Mutations at the interface of a minibinder with a PqqD family protein

The starting design is a 75-residue minibinder that lays a short strand alongside a strand of its target, a PqqD family protein from unclassified Bacillota, and rests its first and third helices on the adjoining sheet and loops. All structures are model-generated, and effects on binding are predicted from them rather than measured.

Target sequence: MMQQLTLEMVIRRKKEISAADLGMEVAMLNEENGMYYALGEVGTRIWQLIENEVSIKTIVEQLLLEYEVEKDECEKDVFAFMDKMVASKLVYISNCI

Starting design: FNFQPYPEDQGPEGIFEFLEERFMRLFRRKRGRLSKEERKAAREILKEIKEEVKEGKLSAKEIFEKFAALAKMVQ

Predicted structure:
Amino acid sequence: MMQQLTLEMVIRRKKEISAADLGMEVAMLNEENGMYYALGEVGTRIWQLIENEVSIKTIVEQLLLEYEVEKDECEKDVFAFMDKMVASKLVYISNCI
Amino acid sequence: FNFQPYPEDQGPEGIFEFLEERFMRLFRRKRGRLSKEERKAAREILKEIKEEVKEGKLSAKEIFEKFAALAKMVQ
């Protein structure tokens, strides 16, 4: 499952996550699993992009416009990041069907 | 991408220190845009949160909520 994300899958934030917007960082608390997290600059940007429901493809497209990065590298990094967000139960993901 | 999980088992003081460190980075960046009164108010609120944490008065969620409000105030 973690390595099988696709560009067509849609991501949205879990409403139950407490977050503190600390400028170029965001800190998040998931009380369900008793963990808290920090995102750096790019992760914070992705968190902002998923304020509303959005596809992984759209996230990648937006990051390619904002950062100097190769498409394949950006996709790999976004997939790895989303695997972590899903595993940490910070976001919901819809299967592509 | 910088993704850093922290277990809650460090307790409220660990959560406070985690948030304080990141808040202070923000505060330093914004200091020039804040009045002397605003900077003093932010420091007093931070001190207040620290005291409440030490007294065992705050849950993890409450600490996050207070830091979210504090961070919003300086932005």
């Amino acid at each position: 499952m973690m390595q099988q994300l696709t560009l067509e899958m849609v991501i949205r934030r879990k409403k139950e996550i407490s977050a503190a917007d600390l400028g170029m960082e965001v800190a998040m608390l998931n009380e369900e699993n008793g963990m808290y997290y920090a995102l750096g600059e790019v992760g914070t940007r992705i968190w902002q992009l998923i304020e509303n429901e959005v596809s992984i493809k759209t996230i990648v497209e937006q990051l390619l416009l904002e950062y100097e990065v190769e498409k394949d590298e950006c996709e790999k990094d976004v997939f790895a990041f989303m695997d972590k967000m899903v595993a940490s139960k910070l976001v919901y993901i819809s299967n592509c069907i | 991408f910088n993704f850093q999980p922290y277990p809650e088992d460090q307790g409220p003081e660990g959560i406070f220190e985690f948030l304080e460190e990141r808040f202070m980075r923000l505060f330093r960046r914004k200091r020039g845009r804040l009045s002397k009164e605003e900077r003093k108010a932010a420091r007093e609120i931070l001190k207040e949160i620290k005291e409440e944490v030490k007294e065992g008065k705050l849950s993890a969620k409450e600490i996050f909520e207070k830091f979210a409000a504090l961070a919003k105030m300086v932005q």

Binder residues N2, Q4, Y6 and E8 form backbone hydrogen bonds with target G40, A38, Y36 and G34, respectively. The binder's F1 and F3 reach toward the target's helices, its F18 and F64 cover the sheet, and its R22 and R25 form salt bridges with target E25. Each trial modifies the best design so far and is compared with it.

Trial 1 makes R22S in the binder's first helix, and the modelled interface deteriorates sharply. Arginine lies against target E25 and A38 and pairs with the E25 carboxylate, whereas serine touches only target L22. Losing the long, charged side chain probably matters, although contacts with target G34 and L29 also disappear.

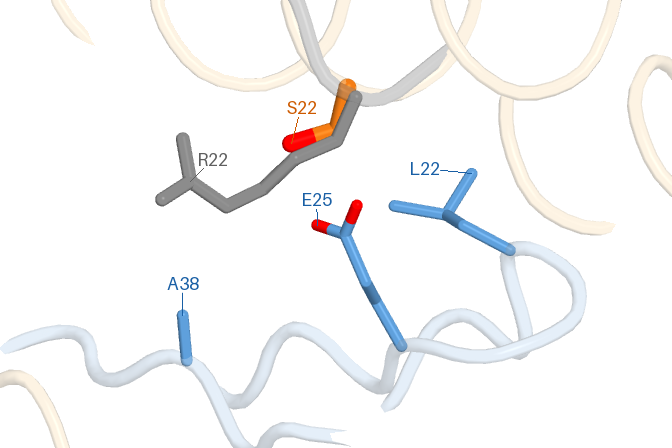
R22S near target L22, E25 and A38, with the old side chain gray, the new one orange and target residues blue. Throughout, dashed lines are the polar contacts of just the one model drawn; some don't hold up in repeat predictions, and the text doesn't count them.

Trial 2, F18I in the same helix, ranks far worse. Phenylalanine spans target A27, Y36 and A38, while isoleucine keeps only Y36. The small alanines plausibly leave a shallow surface that a ring covers better than a shorter, branched side chain.

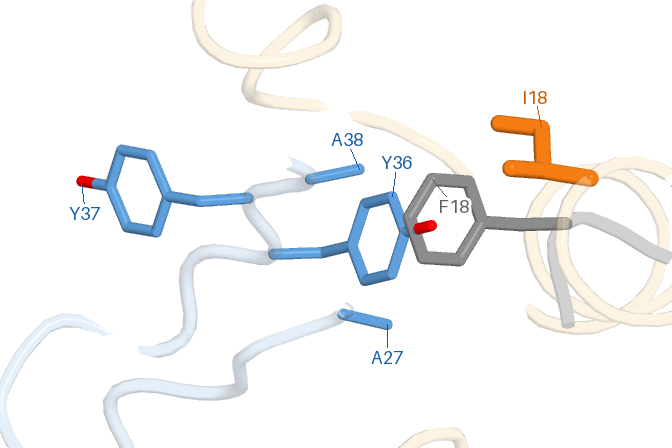
F18I beside target A27, Y36, Y37 and A38.

In trial 3, R25I in the first helix has a negative predicted effect. The salt bridge to target E25 is lost and isoleucine finds no lasting partner, suggesting that this charge pair contributes even with binder R22 present.

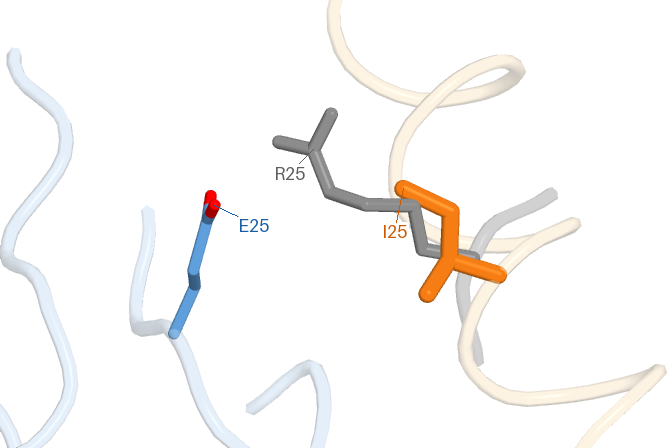
R25I with target E25.

Trial 4 places A68Y in the third helix and is predicted to diminish binding greatly. Both side chains rest on target A20. Binder A60 leaves target L29, but contacts form with target A19, L22 and G23, so the contacts offer no clear explanation.

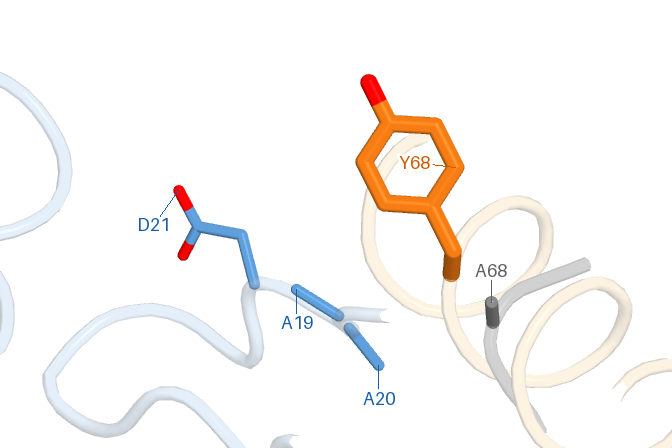
A68Y near target A19, A20 and D21.

Trial 5 combines E8L, in the loop after the binder's strand, with L26A in the first helix; the ranking is essentially unchanged, and neither is kept. Leucine preserves the backbone bond to target G34 and adds packing against L29, M35 and Y36. Position 26 moves from target L22 to G23 and M24, and binder Q75 loses its hydrogen bond to target D21. Gains and losses may cancel.

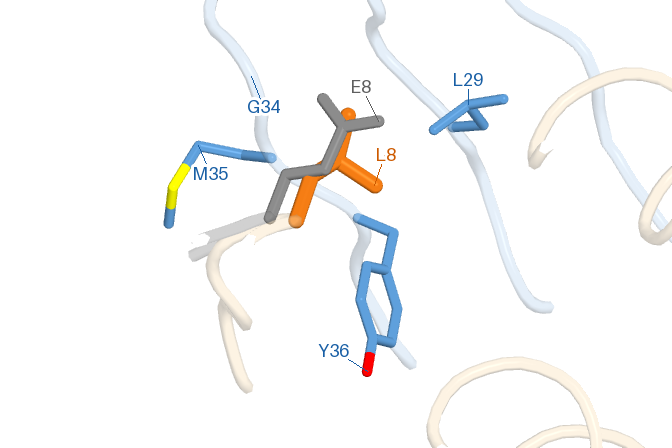
E8L with target L29, G34, M35 and Y36.

With P5L in the binder's strand, trial 6 ranks worse. Either residue contacts target Y37, but the backbone bond between binder E8 and target G34 is lost. Leucine here may disturb the end of the strand pairing.

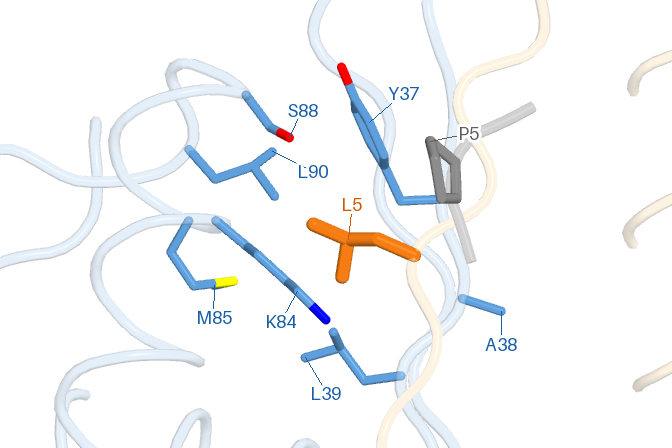
P5L with target Y37, A38, L39 and nearby residues.

Trial 7 pairs the loop mutation Q10R with F18T, and the predicted effect is strongly negative. Position 10 only grazes the target before and after. Threonine retains target Y36 but gives up A27 and A38, and the backbone bond to target G34 breaks. The resemblance to F18I points to the missing ring, though Q10R is not tested separately.

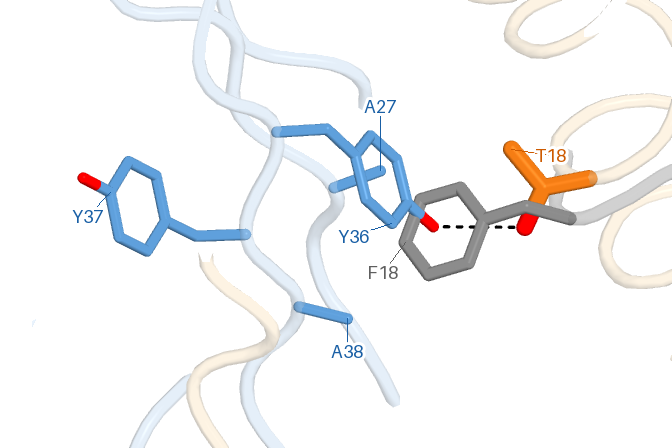
F18T beside target A27, Y36, Y37 and A38.

In trial 8, F18Y and the third-helix mutation F64L make the modelled interface deteriorate. Tyrosine merely brushes target A27 and A38. Leucine keeps target S18 and M28 but trades A27, L29 and Y36 for A19 and A20. A new salt bridge from binder K61 to target E31 apparently cannot offset the thinner coverage of the sheet.

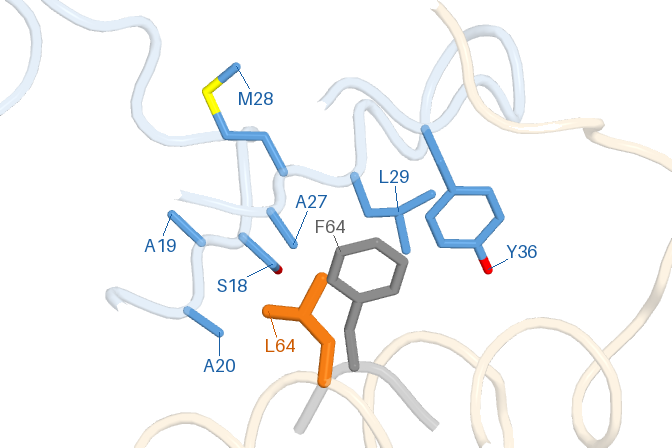
F64L among target S18 to A20, A27 to L29, and Y36.

Trial 9 introduces P7I in the strand together with F64N and ranks much worse. Small, polar asparagine scarcely reaches the patch that phenylalanine covers. The binder also shifts on the target: position 7, previously at the fringe of target G34 to Y36, now meets Y37, L39 and K84. Either mutation could drive this rearrangement.

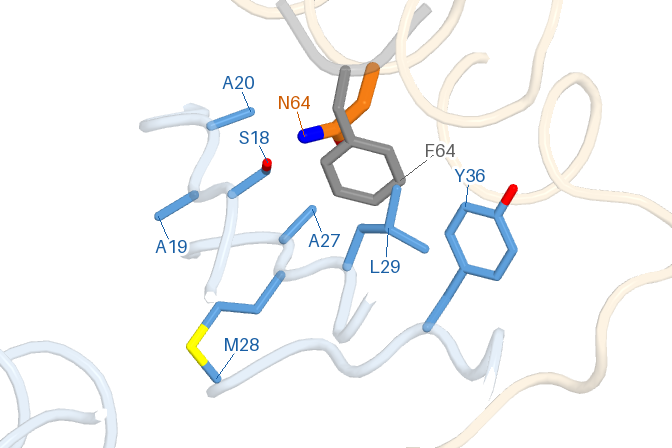
F64N among target S18 to A20, A27 to L29, and Y36.

Trial 10, F3M in the strand with A68F, is predicted to diminish binding substantially. Methionine holds target L39, K84 and M85 and gains F81, but loses Y37, S88 and L90. Position 68 stays on target A20, and the backbone bond to target G34 disappears. Since A68Y alone fares poorly, the decline cannot be assigned to F3M.

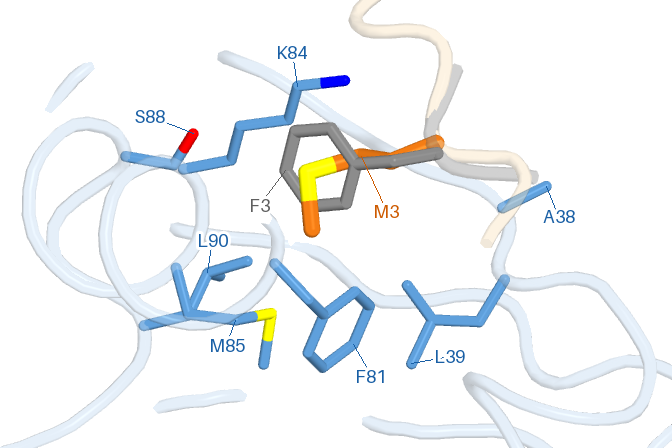
F3M near target L39, F81, K84, M85, S88 and L90.

Trial 11 makes the loop mutation E8M, and the modelled interface improves. Glutamate contacts only target G34; methionine keeps that backbone bond and also lies against L29, M35 and Y36. A flexible, nonpolar side chain seems to suit this largely hydrophobic patch better than a carboxylate. E8M is carried forward.

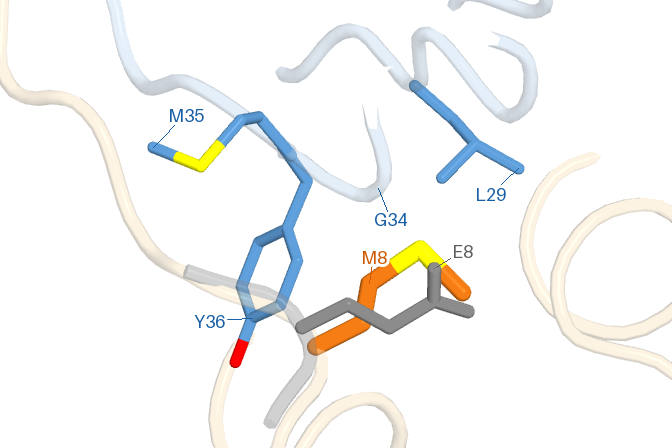
E8M with target L29, G34, M35 and Y36.

Trial 12 joins R25F to A71H in the third helix and ranks far worse. Histidine fits against target D21, L22 and G23 and hydrogen-bonds to the backbone of D21 and G23, where alanine hardly reaches. However, position 25 loses its salt bridge to target E25, and binder L26, R29 and Q75 lose contacts in this region. Histidine may largely be displacing existing interactions.

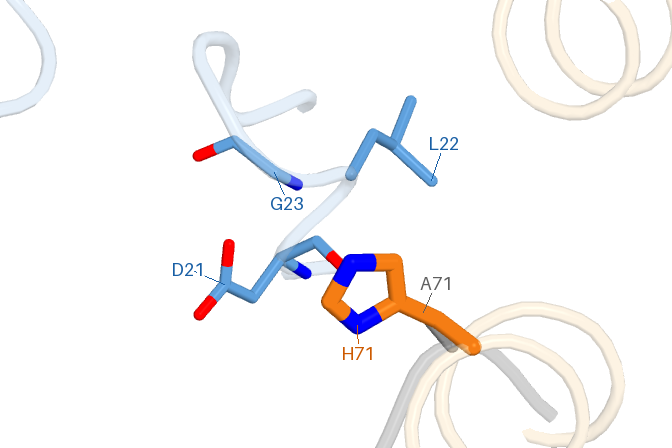
A71H beside target D21, L22 and G23.

In trial 13, F1S at the N terminus and P5A in the strand are together predicted to boost binding. Serine abandons the ring's contacts with target V42, I46, D77 and F81, while alanine stays on target Y37 as proline does. The contacts do not explain the gain. Alanine may let the strand relax, but neither mutation is isolated. Both join E8M in the best design so far.

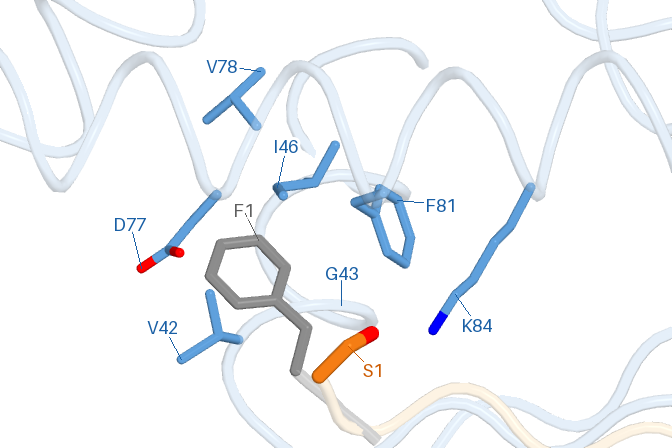
F1S near target V42, I46, D77, V78 and F81.

Trial 14, F3I, has a roughly neutral predicted effect and is not retained. Isoleucine maintains contact with target Y37, L39 and K84 while losing M85 and L90. A smaller hydrophobic residue therefore appears adequate at this strand position.

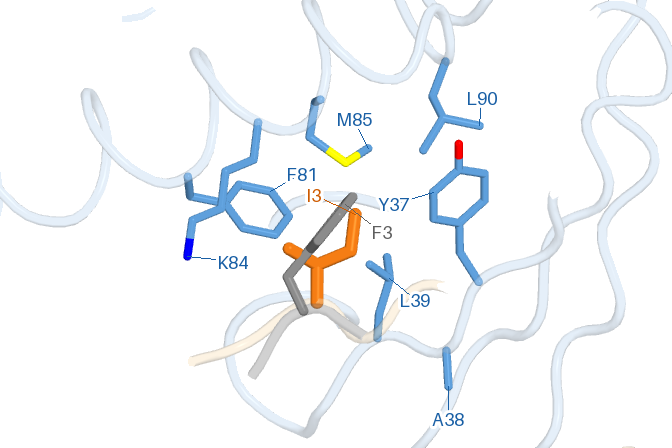
F3I near target Y37, L39, K84, M85 and L90.

Trial 15 combines G14K in the first helix with A68W and ranks about level, so neither is kept. Position 14 remains at the edge of target Y36, and tryptophan sits on target A20 as alanine does. Unless lysine compensates, bulk alone is unlikely to explain the earlier results at position 68.

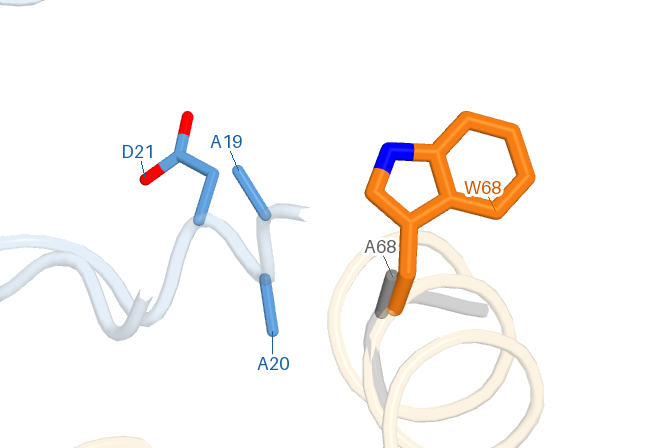
A68W near target A19, A20 and D21.

With A5R in the strand and I15E in the first helix, trial 16 sees the modelled interface deteriorate markedly. Arginine adds target M35 to the existing Y37 contact, glutamate replaces isoleucine against target Y36, and binder A60 leaves target L29. Partly burying a charge against the aromatic ring could be costly, although arginine may also contribute.

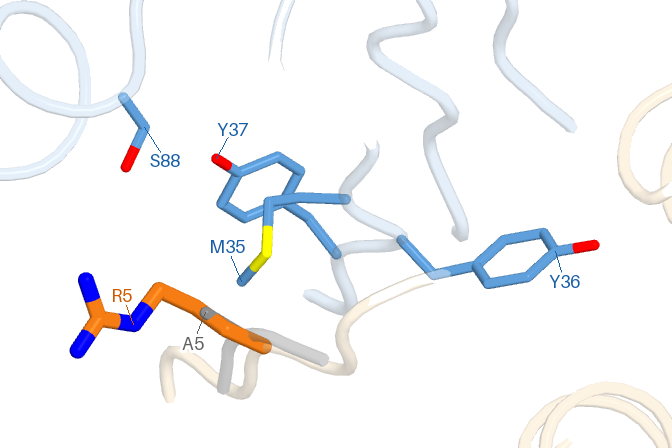
A5R with target M35, Y36, Y37 and S88.

Trial 17 makes I15Q and F18Y, with a negative predicted effect. Glutamine still touches target Y36, but tyrosine keeps only Y36, losing A27 and A38. Both mutations add polarity where nonpolar packing seems preferred, and a new contact from binder L19 to target Y36 does not appear to compensate.

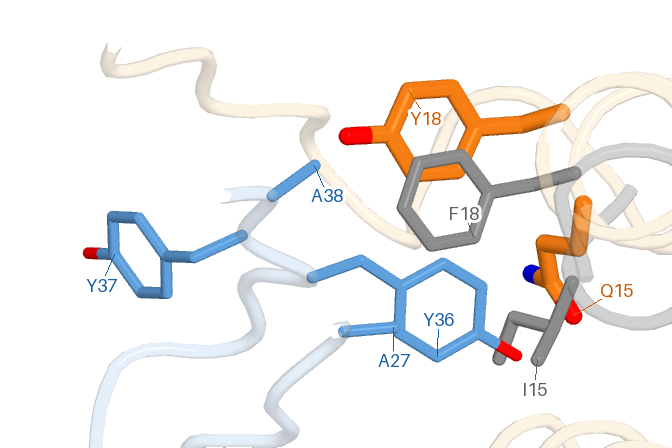
F18Y and I15Q beside target A27, Y36, Y37 and A38.

Trial 18, Y6L in the strand with R22Y, ranks worse. Leucine preserves the backbone bond and packing with target Y36. The new tyrosine touches target L22 as well as E25 and A38 but cannot form a salt bridge. Binder R29 now pairs with target E25, while binder F18 leaves target A27. The substitute charge pair may be insufficient, though Y6L could share responsibility.

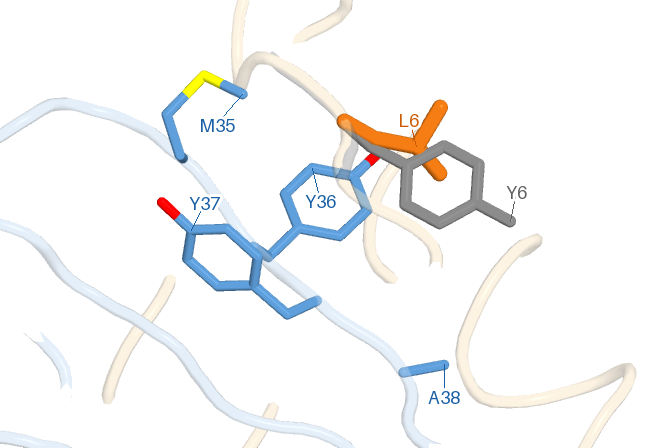
Y6L with target M35, Y36, Y37 and A38.

Trial 19 introduces M8K and R25E and is predicted to diminish binding. Lysine retains only target Y36, losing L29, M35 and the backbone bond to G34. Glutamate removes a salt bridge and may be repelled by target E25. Packing on target A27 and A38 also recedes, so several losses plausibly combine.

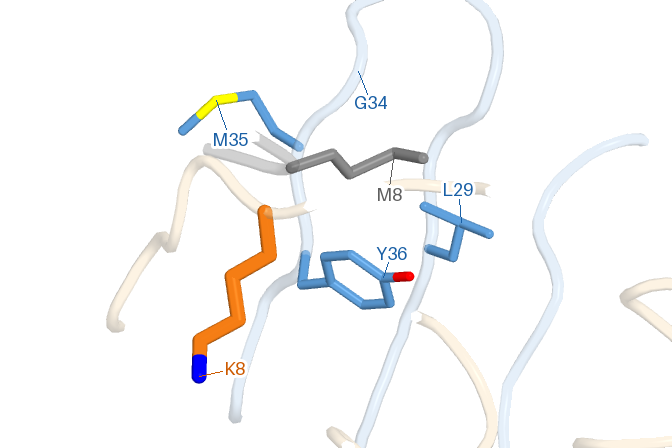
M8K with target L29, G34, M35 and Y36.

The best design overall comes from trial 13 and carries F1S, P5A and E8M. It ranks far better than the starting design, and its interface is predicted with confidence.

Final design: SNFQAYPMDQGPEGIFEFLEERFMRLFRRKRGRLSKEERKAAREILKEIKEEVKEGKLSAKEIFEKFAALAKMVQ

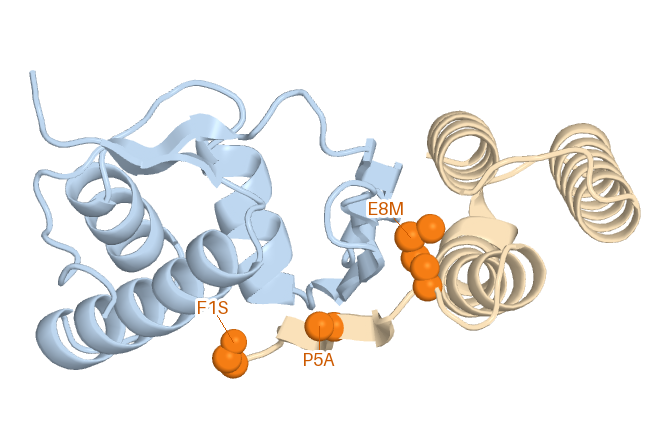
The final complex, with the target pale blue, the binder pale orange and side chains that differ from the start as orange spheres.

The predictions favor a binder whose backbone at positions 2, 4, 6 and 8 pairs with the target from G40 to G34. Methionine at position 8 adds nonpolar packing on target L29, M35 and Y36, and either phenylalanine or isoleucine at position 3 covers target Y37, L39 and K84. Serine at position 1 and alanine at position 5 are favored as a pair, so an N-terminal ring appears dispensable.

On the binder's helices, the predictions favor phenylalanine at positions 18 and 64 over the sheet around target A27 and Y36, a nonpolar residue at position 15, and arginine at positions 22 and 25 facing target E25. They disfavor smaller or more polar replacements for those rings, removal of either arginine, leucine at position 5 and tyrosine at position 68, although the evidence for positions 15 and 64 comes only from paired mutations. Added contacts around target D21 to G23 bring no predicted advantage in the combinations tried.